# Replacing side chains in a glutaredoxin minibinder

The target is glutaredoxin from a Candidatus Helarchaeota archaeon.

Target sequence: MEPKTVSGNIQKHDVMLYTISTCIWCVRLKNKLKNRDIQYKYIDIDLIPHKEKERIKRQLREVKSRLAFPMMFVDDSFIPNMETDQKIEELVRDGNDV

Starting binder sequence: SKKIEDKVLSKFQAFFDKILSKVKDDKIIAELREIILKLNEVLLKKASLAKEFEKILDKFEAKAKKIDYKDPEEALKLLKDLYKEIKKAAKAN

Backbone model:
Amino acid sequence: MEPKTVSGNIQKHDVMLYTISTCIWCVRLKNKLKNRDIQYKYIDIDLIPHKEKERIKRQLREVKSRLAFPMMFVDDSFIPNMETDQKIEELVRDGNDV
Amino acid sequence: SKKIEDKVLSKFQAFFDKILSKVKDDKIIAELREIILKLNEVLLKKASLAKEFEKILDKFEAKAKKIDYKDPEEALKLLKDLYKEIKKAAKAN
Repeated sequence: MEPKTVSGNIQKHDVMLYTISTCIWCVRLKNKLKNRDIQYKYIDIDLIPHKEKERIKRQLREVKSRLAFPMMFVDDSFIPNMETDQKIEELVRDGNDV
Repeated sequence: SKKIEDKVLSKFQAFFDKILSKVKDDKIIAELREIILKLNEVLLKKASLAKEFEKILDKFEAKAKKIDYKDPEEALKLLKDLYKEIKKAAKAN
């Protein structure tokens, strides 16, 4: 399953989201990234085939035993929800360096 | 104020989850998801109206208790009507 890409000028790091399409917290995180012009990829796990959804959930449980969405990864490293705002500021700072 | 806004948004999320859990028709579930997405966009854009939105939600929570979920179209109408009232409140402010 190929993730969807939301274009942005800040591209120094790979930003990947696992989300639920109807989850308001997921919509809020996507908006924060888009408003800061950060390119990111995402999969809405509720909209993909059941077999792929269960495979992705198994992979995510290796990172965190109790799944809570959204889940954000930067360069394949999991960013806990408490740290996402700080990480976004870091991505903007890094992206604006000449 | 942000704590109040997040509390109200969480209350909406719990309501949406409850409605979705009671419907088994895949086509109606897909339509409900589309309405919920539209609702969430308005709720986030106008989060400062959280107290007004909560009053509307309380009314619709009461209406939801009277729905016969064997007819899933009733759930769809409920959320369409909720969307209309949320949009109206958002536009008036």

Every structure here is computed, as is every verdict on whether binding rises, falls or holds; none is measured.

## p.Gln13Phe + p.Arg33His

Problem: Hypothetically, would p.Gln13Phe + p.Arg33His make the binder worse or better than the incumbent, the best design so far?

Solution: Far worse, by prediction, with no reliable bound structure. In the binder's first helix, Gln13 hydrogen-bonds to the backbone of target Ile24, which a phenylalanine ring cannot do. In its second, Arg33 packs against target Thr22 and Leu47 and forms a salt bridge with target Asp46. Histidine, shorter and mostly neutral, probably cannot keep that bridge.

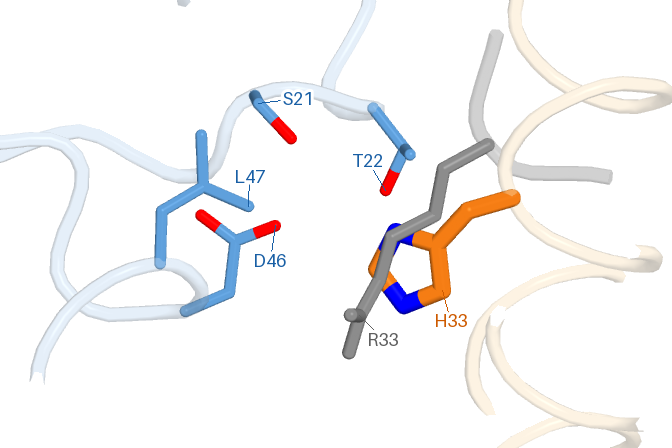
The p.Arg33His replacement near target Thr22, Asp46 and Leu47, with the old side chain gray, the new one orange and target residues blue. Only one of the repeated predictions is pictured each time, with dashes for its possible hydrogen bonds; the text follows the consensus of the predictions, so the two can differ.

## p.Leu9Val + p.Asn40Lys

Problem: Gain, loss or no change from p.Leu9Val + p.Asn40Lys?

Solution: A large predicted loss, and the placement becomes uncertain. Binder Leu9, in the first helix, rests on target Ile24 and Trp25, and valine may fall short. Binder Asn40, in the second, hydrogen-bonds to the backbone of target Thr22 and touches target Ile24, a spot that may be cramped for lysine.

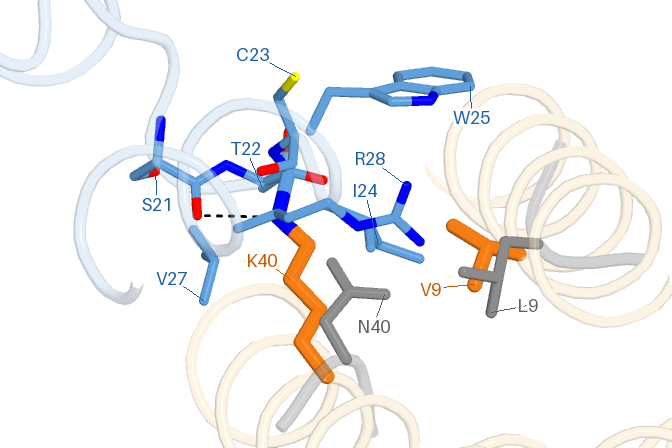
The p.Leu9Val and p.Asn40Lys replacements near target Thr22, Ile24 and Trp25.

## p.Leu9Ile + p.Arg33Leu

Problem: Compared with the incumbent, does p.Leu9Ile + p.Arg33Leu improve predicted binding?

Solution: No, it declines sharply, and no dependable complex emerges. Isoleucine keeps binder position 9 hydrophobic but branches nearer the backbone, which could alter the fit against target Ile24. Leucine at 33 has no charge to offer target Asp46.

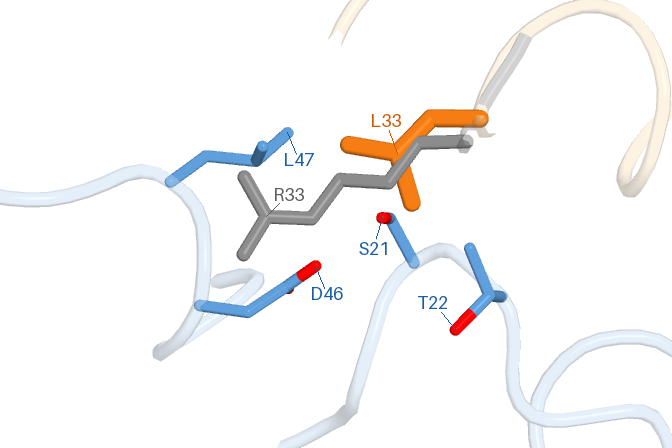
The p.Arg33Leu replacement near target Thr22, Asp46 and Leu47.

## p.Ser10Asp + p.Leu43Tyr

Problem: True or false: p.Ser10Asp + p.Leu43Tyr weakens predicted binding.

Solution: True, by a wide margin, leaving the binding mode unresolved. Binder Ser10 only grazes target Trp25, while binder Leu43 lies against target Ile24. A charge beside the aromatic ring or a bulky tyrosine beside the isoleucine could be responsible.

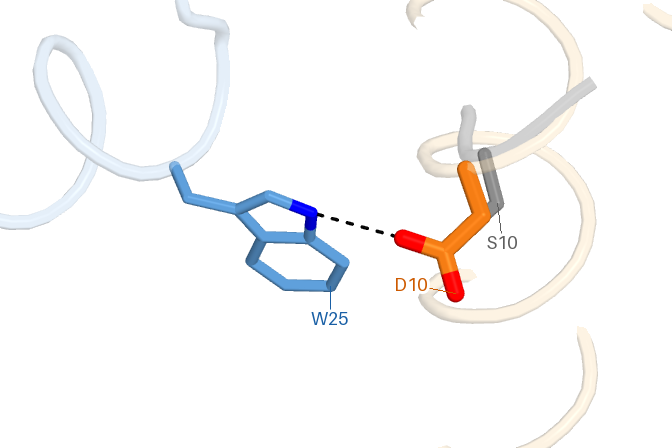
The p.Ser10Asp replacement beside target Trp25.

## p.Gln13Met + p.Asn40Ile

Problem: Would p.Gln13Met + p.Asn40Ile be expected to make binding worse or better?

Solution: Much worse, with no trustworthy placement. Both replacements remove binder amides that hydrogen-bond to the target's backbone, at Ile24 and Thr22 respectively. Methionine cannot reproduce such a bond, and branched isoleucine may also crowd the interface.

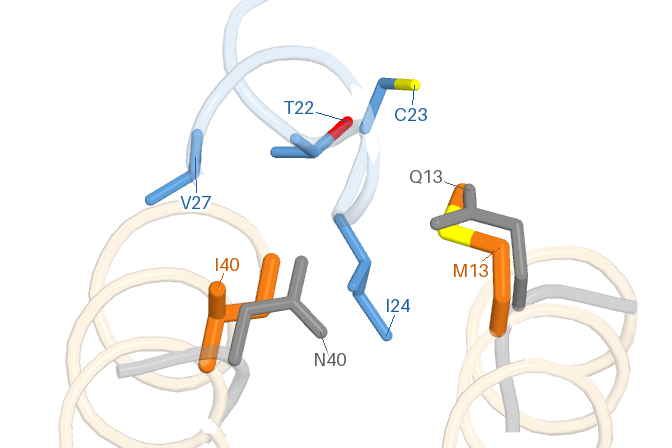
The p.Gln13Met and p.Asn40Ile replacements near target Thr22, Cys23 and Ile24.

## p.Ser10Thr + p.Asn40Arg

Problem: Does p.Ser10Thr + p.Asn40Arg bring a gain, a loss or no change?

Solution: A predicted loss. Binder Thr10 skims target Trp25, as serine does. Binder Arg40 trades the bond to target Thr22 for backbone bonds to target Ser21 and Cys23, and packs against target Thr22, Ile24 and Val27. Binder Gln13 and Phe16 also gain contacts. This richer network does not explain the decline, though confining a long, charged side chain may be costly.

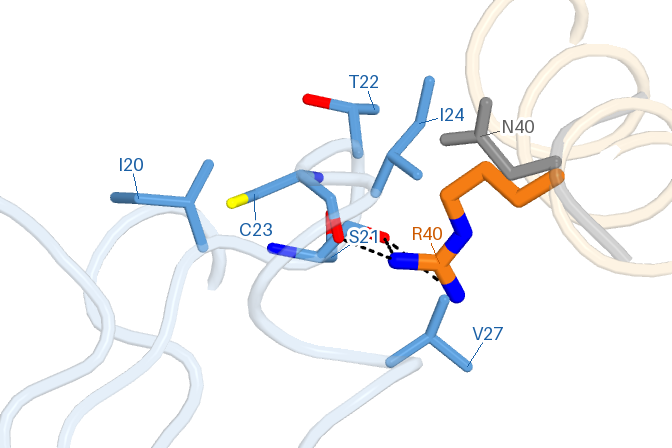
The p.Asn40Arg replacement near target Ser21, Cys23, Ile24 and Val27.

## p.Leu20Thr + p.Leu44Ser

Problem: Could you tell me whether p.Leu20Thr + p.Leu44Ser improves on the incumbent?

Solution: No, predicted binding falls steeply and the complex is poorly defined. Binder Leu20 merely brushes target Thr22, but binder Leu44, in the second helix, covers target Ile24, Val27 and Arg28. Small, polar serine would probably leave that patch bare.

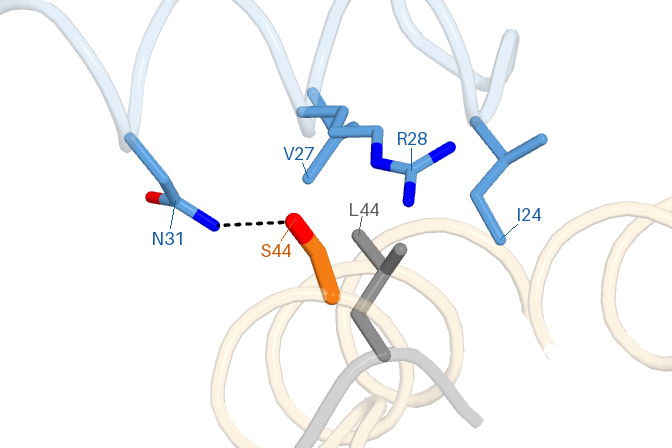
The p.Leu44Ser replacement facing target Ile24, Val27 and Arg28.

## p.Ile19Val + p.Glu41Gln

Problem: True or false: p.Ile19Val + p.Glu41Gln makes a weaker binder.

Solution: False, it is predicted to be stronger and becomes the incumbent. Binder position 19 has no lasting target contact before or after. Binder Glu41 has none either, but Gln41 hydrogen-bonds to target Asn31. A neutral amide that both donates and accepts hydrogen bonds plausibly suits asparagine, although the two replacements are not tested separately.

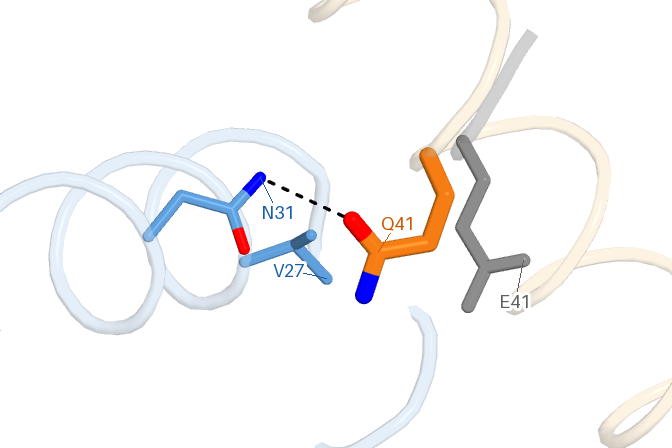
The p.Glu41Gln replacement near target Val27 and Asn31.

## p.Leu37Tyr + p.Gln41Tyr

Problem: Hypothetically, is the binder worse or better with p.Leu37Tyr + p.Gln41Tyr?

Solution: Far worse in the prediction. Binder Leu37, in the second helix, lightly touches target Ser21 and Val27, and tyrosine retains only the first touch. Binder Tyr41 loses the bond to target Asn31 and finds no steady substitute. The rings apparently add bulk without useful packing.

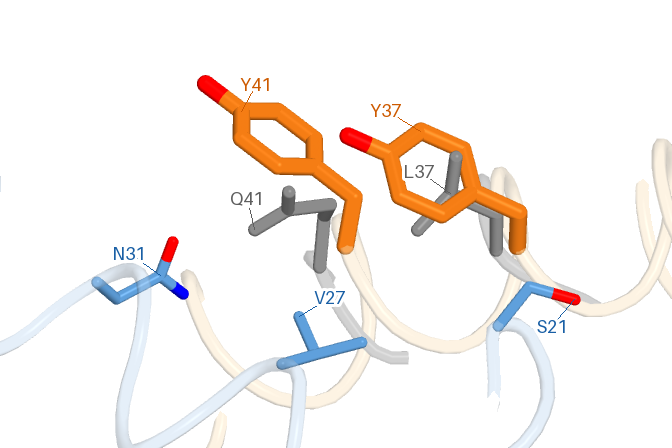
The p.Leu37Tyr and p.Gln41Tyr replacements near target Ser21, Val27 and Asn31.

## p.Ser10Trp + p.Leu37Trp

Problem: Gain, loss or no change from p.Ser10Trp + p.Leu37Trp?

Solution: A computed loss. Binder Trp10 packs against target Trp25, which serine only grazes, while binder Trp37 stays as marginal to target Ser21 and Val27 as leucine. The contacts offer no clear cause; the large rings may be awkward to accommodate.

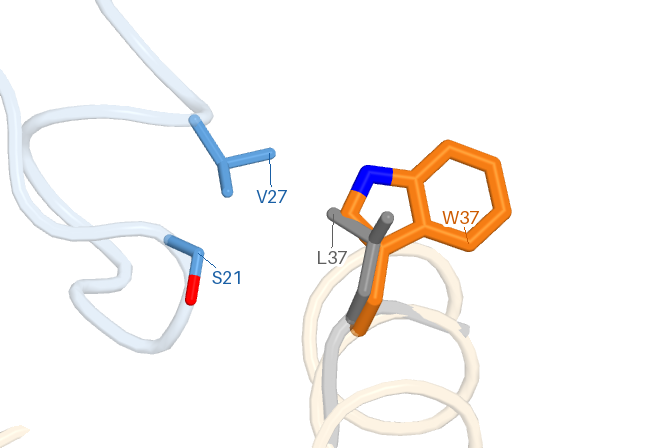
The p.Leu37Trp replacement near target Ser21 and Val27.

## p.Ser10Val + p.Leu44Lys

Problem: Against the incumbent, does p.Ser10Val + p.Leu44Lys improve predicted binding?

Solution: No, it drops greatly, with no credible bound arrangement. Valine replaces a binder serine that hardly meets target Trp25. Lysine at binder position 44 is the likelier culprit, bringing positive charge toward hydrophobic target Ile24 and Val27 and positive target Arg28.

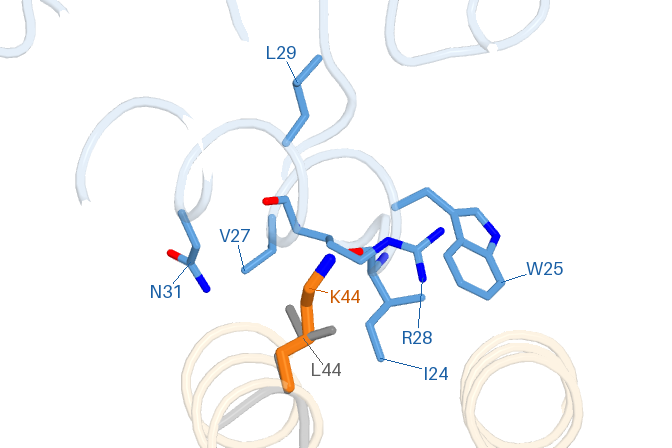
The p.Leu44Lys variant laid onto the earlier design's pose, near target Ile24, Val27 and Arg28.

## p.Ser10Thr + p.Leu20Gly

Problem: True or false: p.Ser10Thr + p.Leu20Gly lowers predicted affinity.

Solution: False, it barely shifts, and the incumbent stays. Binder Thr10 keeps the faint touch on target Trp25, and binder Gly20 gives up an equally faint one on target Thr22. Leucine at 20 seems to contribute little here, which points toward position 44 in the earlier p.Leu20Thr + p.Leu44Ser decline.

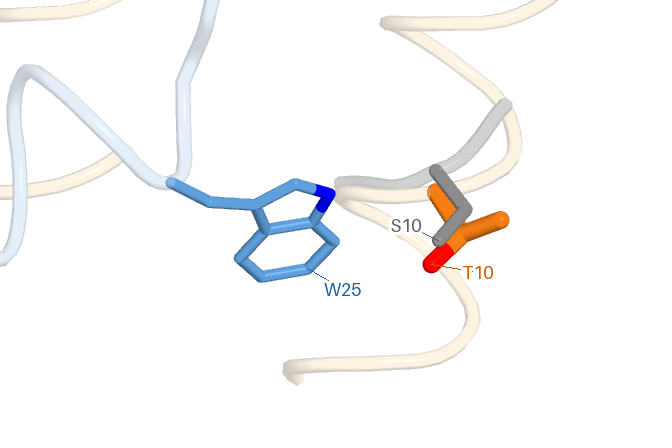
The p.Ser10Thr replacement beside target Trp25.

## p.Leu9Ser + p.Asn40Glu

Problem: Would p.Leu9Ser + p.Asn40Glu leave the binder worse or better?

Solution: Much worse, by computation, and no convincing complex forms. Serine at binder position 9 removes hydrophobic cover from target Ile24 and Trp25. Glutamate at 40 is longer than asparagine and cannot donate its hydrogen bond to target Thr22, so the charge may be buried without a partner.

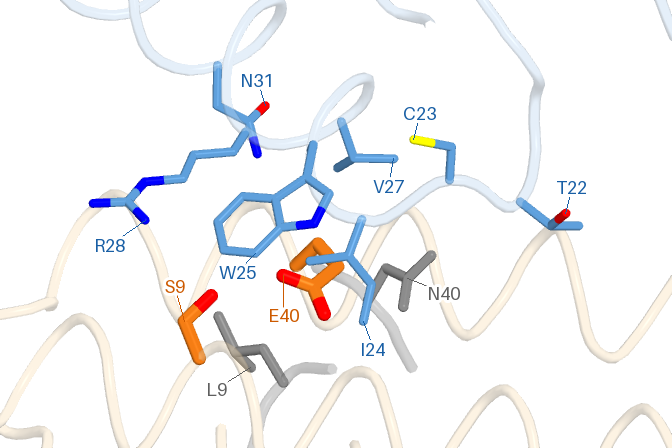
The p.Leu9Ser and p.Asn40Glu replacements near target Thr22, Ile24 and Trp25.

## p.Gln41Tyr + p.Leu44Gln

Problem: Is p.Gln41Tyr + p.Leu44Gln a gain, a loss or no change?

Solution: A heavy predicted loss, with the binder's placement in doubt. Tyrosine again displaces the binder amide that bonds to target Asn31. Glutamine at 44 is near leucine in size, but its polar tip probably suits target Ile24 and Val27 poorly.

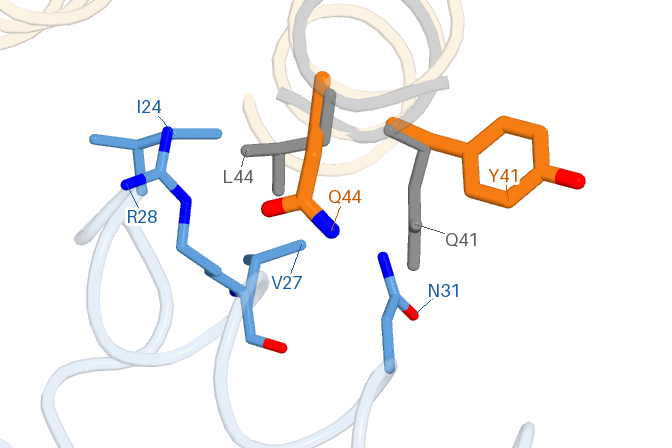
The p.Gln41Tyr and p.Leu44Gln replacements near target Ile24, Val27 and Asn31.

## p.Gln41Ile + p.Leu44Met

Problem: Compared with the incumbent, does the p.Gln41Ile + p.Leu44Met version bind better?

Solution: No, it is predicted to bind far worse, without a reliable bound structure. Isoleucine at binder position 41 cannot hydrogen-bond to target Asn31. Methionine keeps 44 hydrophobic but lacks leucine's branched shape, which may matter against target Ile24 and Val27. Either could account for the decline.

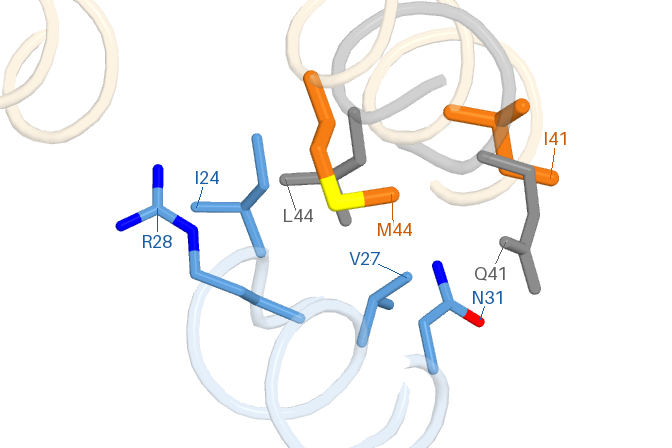
The p.Gln41Ile and p.Leu44Met replacements near target Ile24, Val27 and Asn31.

## p.Ser10Ala + p.Asn40Ala

Problem: True or false: p.Ser10Ala + p.Asn40Ala weakens binding.

Solution: False, predicted binding is far stronger, and this variant becomes the incumbent. Binder Ala10 packs against target Trp25. Binder Ala40 gives up the bond to target Thr22 but nestles against target Ile24 and Val27. Binder Gln13 now bonds to the backbone of target Thr22 and packs against target Cys23 and Trp25. Meanwhile, binder Asp6 and Leu9 lose their packing on target Trp25, and binder Leu43 its packing on target Ile24.

Small, helix-favoring alanines may let the surfaces settle together. That would fit the declines seen with every larger residue tried at 40, though neither alanine is tested alone.

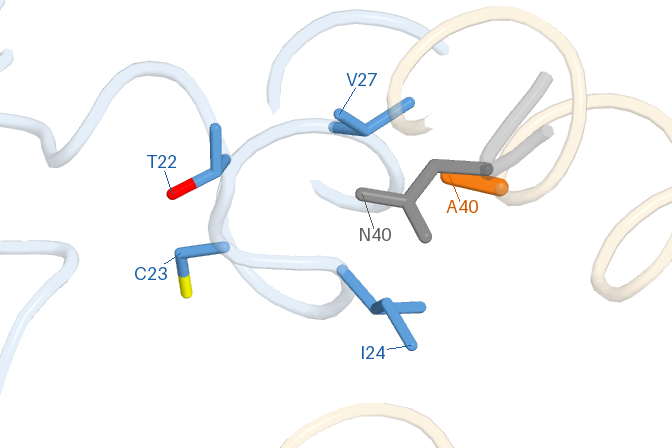
The p.Asn40Ala replacement near target Thr22, Ile24 and Val27.

## p.Arg33Pro + p.Leu43Glu

Problem: Hypothetically, would p.Arg33Pro + p.Leu43Glu make binding worse or better?

Solution: Far worse, the prediction says, and the complex is left uncertain. Proline removes the salt bridge to target Asp46 and may distort the binder's second helix. Binder Leu43 now only brushes target Ile24, but glutamate would put a charge near that hydrophobic side chain.

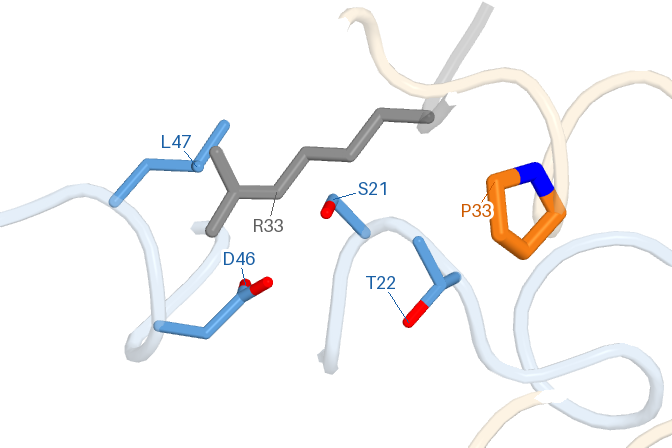
The p.Arg33Pro variant laid onto the earlier design's pose, near target Thr22, Asp46 and Leu47.

## p.Ala10Gly + p.Leu37Ile

Problem: Gain, loss or no change from p.Ala10Gly + p.Leu37Ile?

Solution: A predicted gain, and both replacements are kept. Binder Gly10 retreats to a light touch on target Trp25. Binder Ile37 packs against target Ser21, which leucine only skims, and binder Gln41 adds packing on target Val27. Isoleucine's branch near the backbone may fill this spot better, but its share of the gain is unknown.

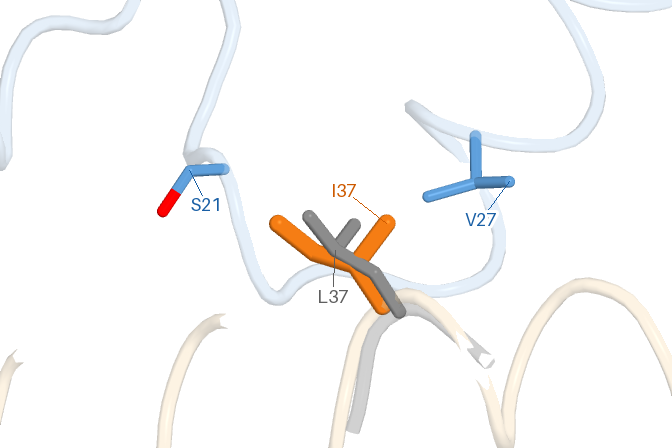
The p.Leu37Ile replacement near target Ser21 and Val27.

## What this target wants from a binder

The best design carries p.Ser10Gly + p.Ile19Val + p.Leu37Ile + p.Asn40Ala + p.Glu41Gln. It is predicted to bind far better than the starting design, through a confidently modelled interface.

Final binder sequence: SKKIEDKVLGKFQAFFDKVLSKVKDDKIIAELREIIIKLAQVLLKKASLAKEFEKILDKFEAKAKKIDYKDPEEALKLLKDLYKEIKKAAKAN

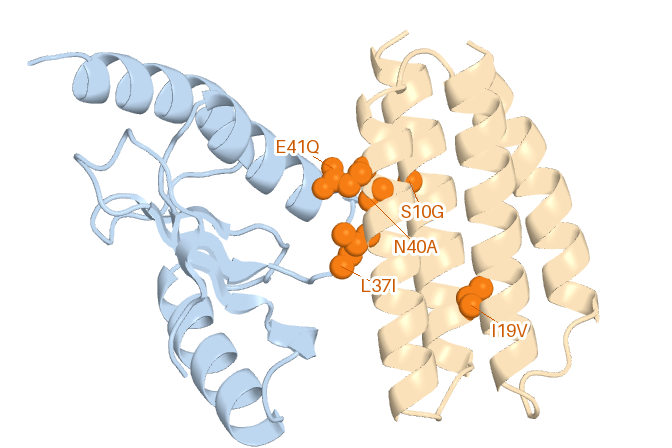
The final complex, with the target pale blue, the binder pale orange and side chains that differ from the start as orange spheres.

The predictions favor close hydrophobic cover of target Ile24 and Val27. Binder Leu9 and Phe16 meet the first, while small Ala40 and branched Leu44 meet both. Along the target's adjoining loop, binder Ile37 packs against Ser21, and binder Leu20 and Ile36 against Thr22.

They also favor matched polar partners: binder Gln13 for the backbone of target Thr22 and Ile24, binder Gln41 for target Asn31, and salt bridges from binder Arg33 to target Asp46 and from binder Asp6 to target Arg28. Binder position 10 does best with alanine or glycine.

The predictions argue against large or charged residues at binder position 40, aromatic rings at 37, and giving up Leu9, Gln13, Arg33, Gln41, Leu43 or Leu44. Because every variant pairs two replacements, these preferences remain inferences.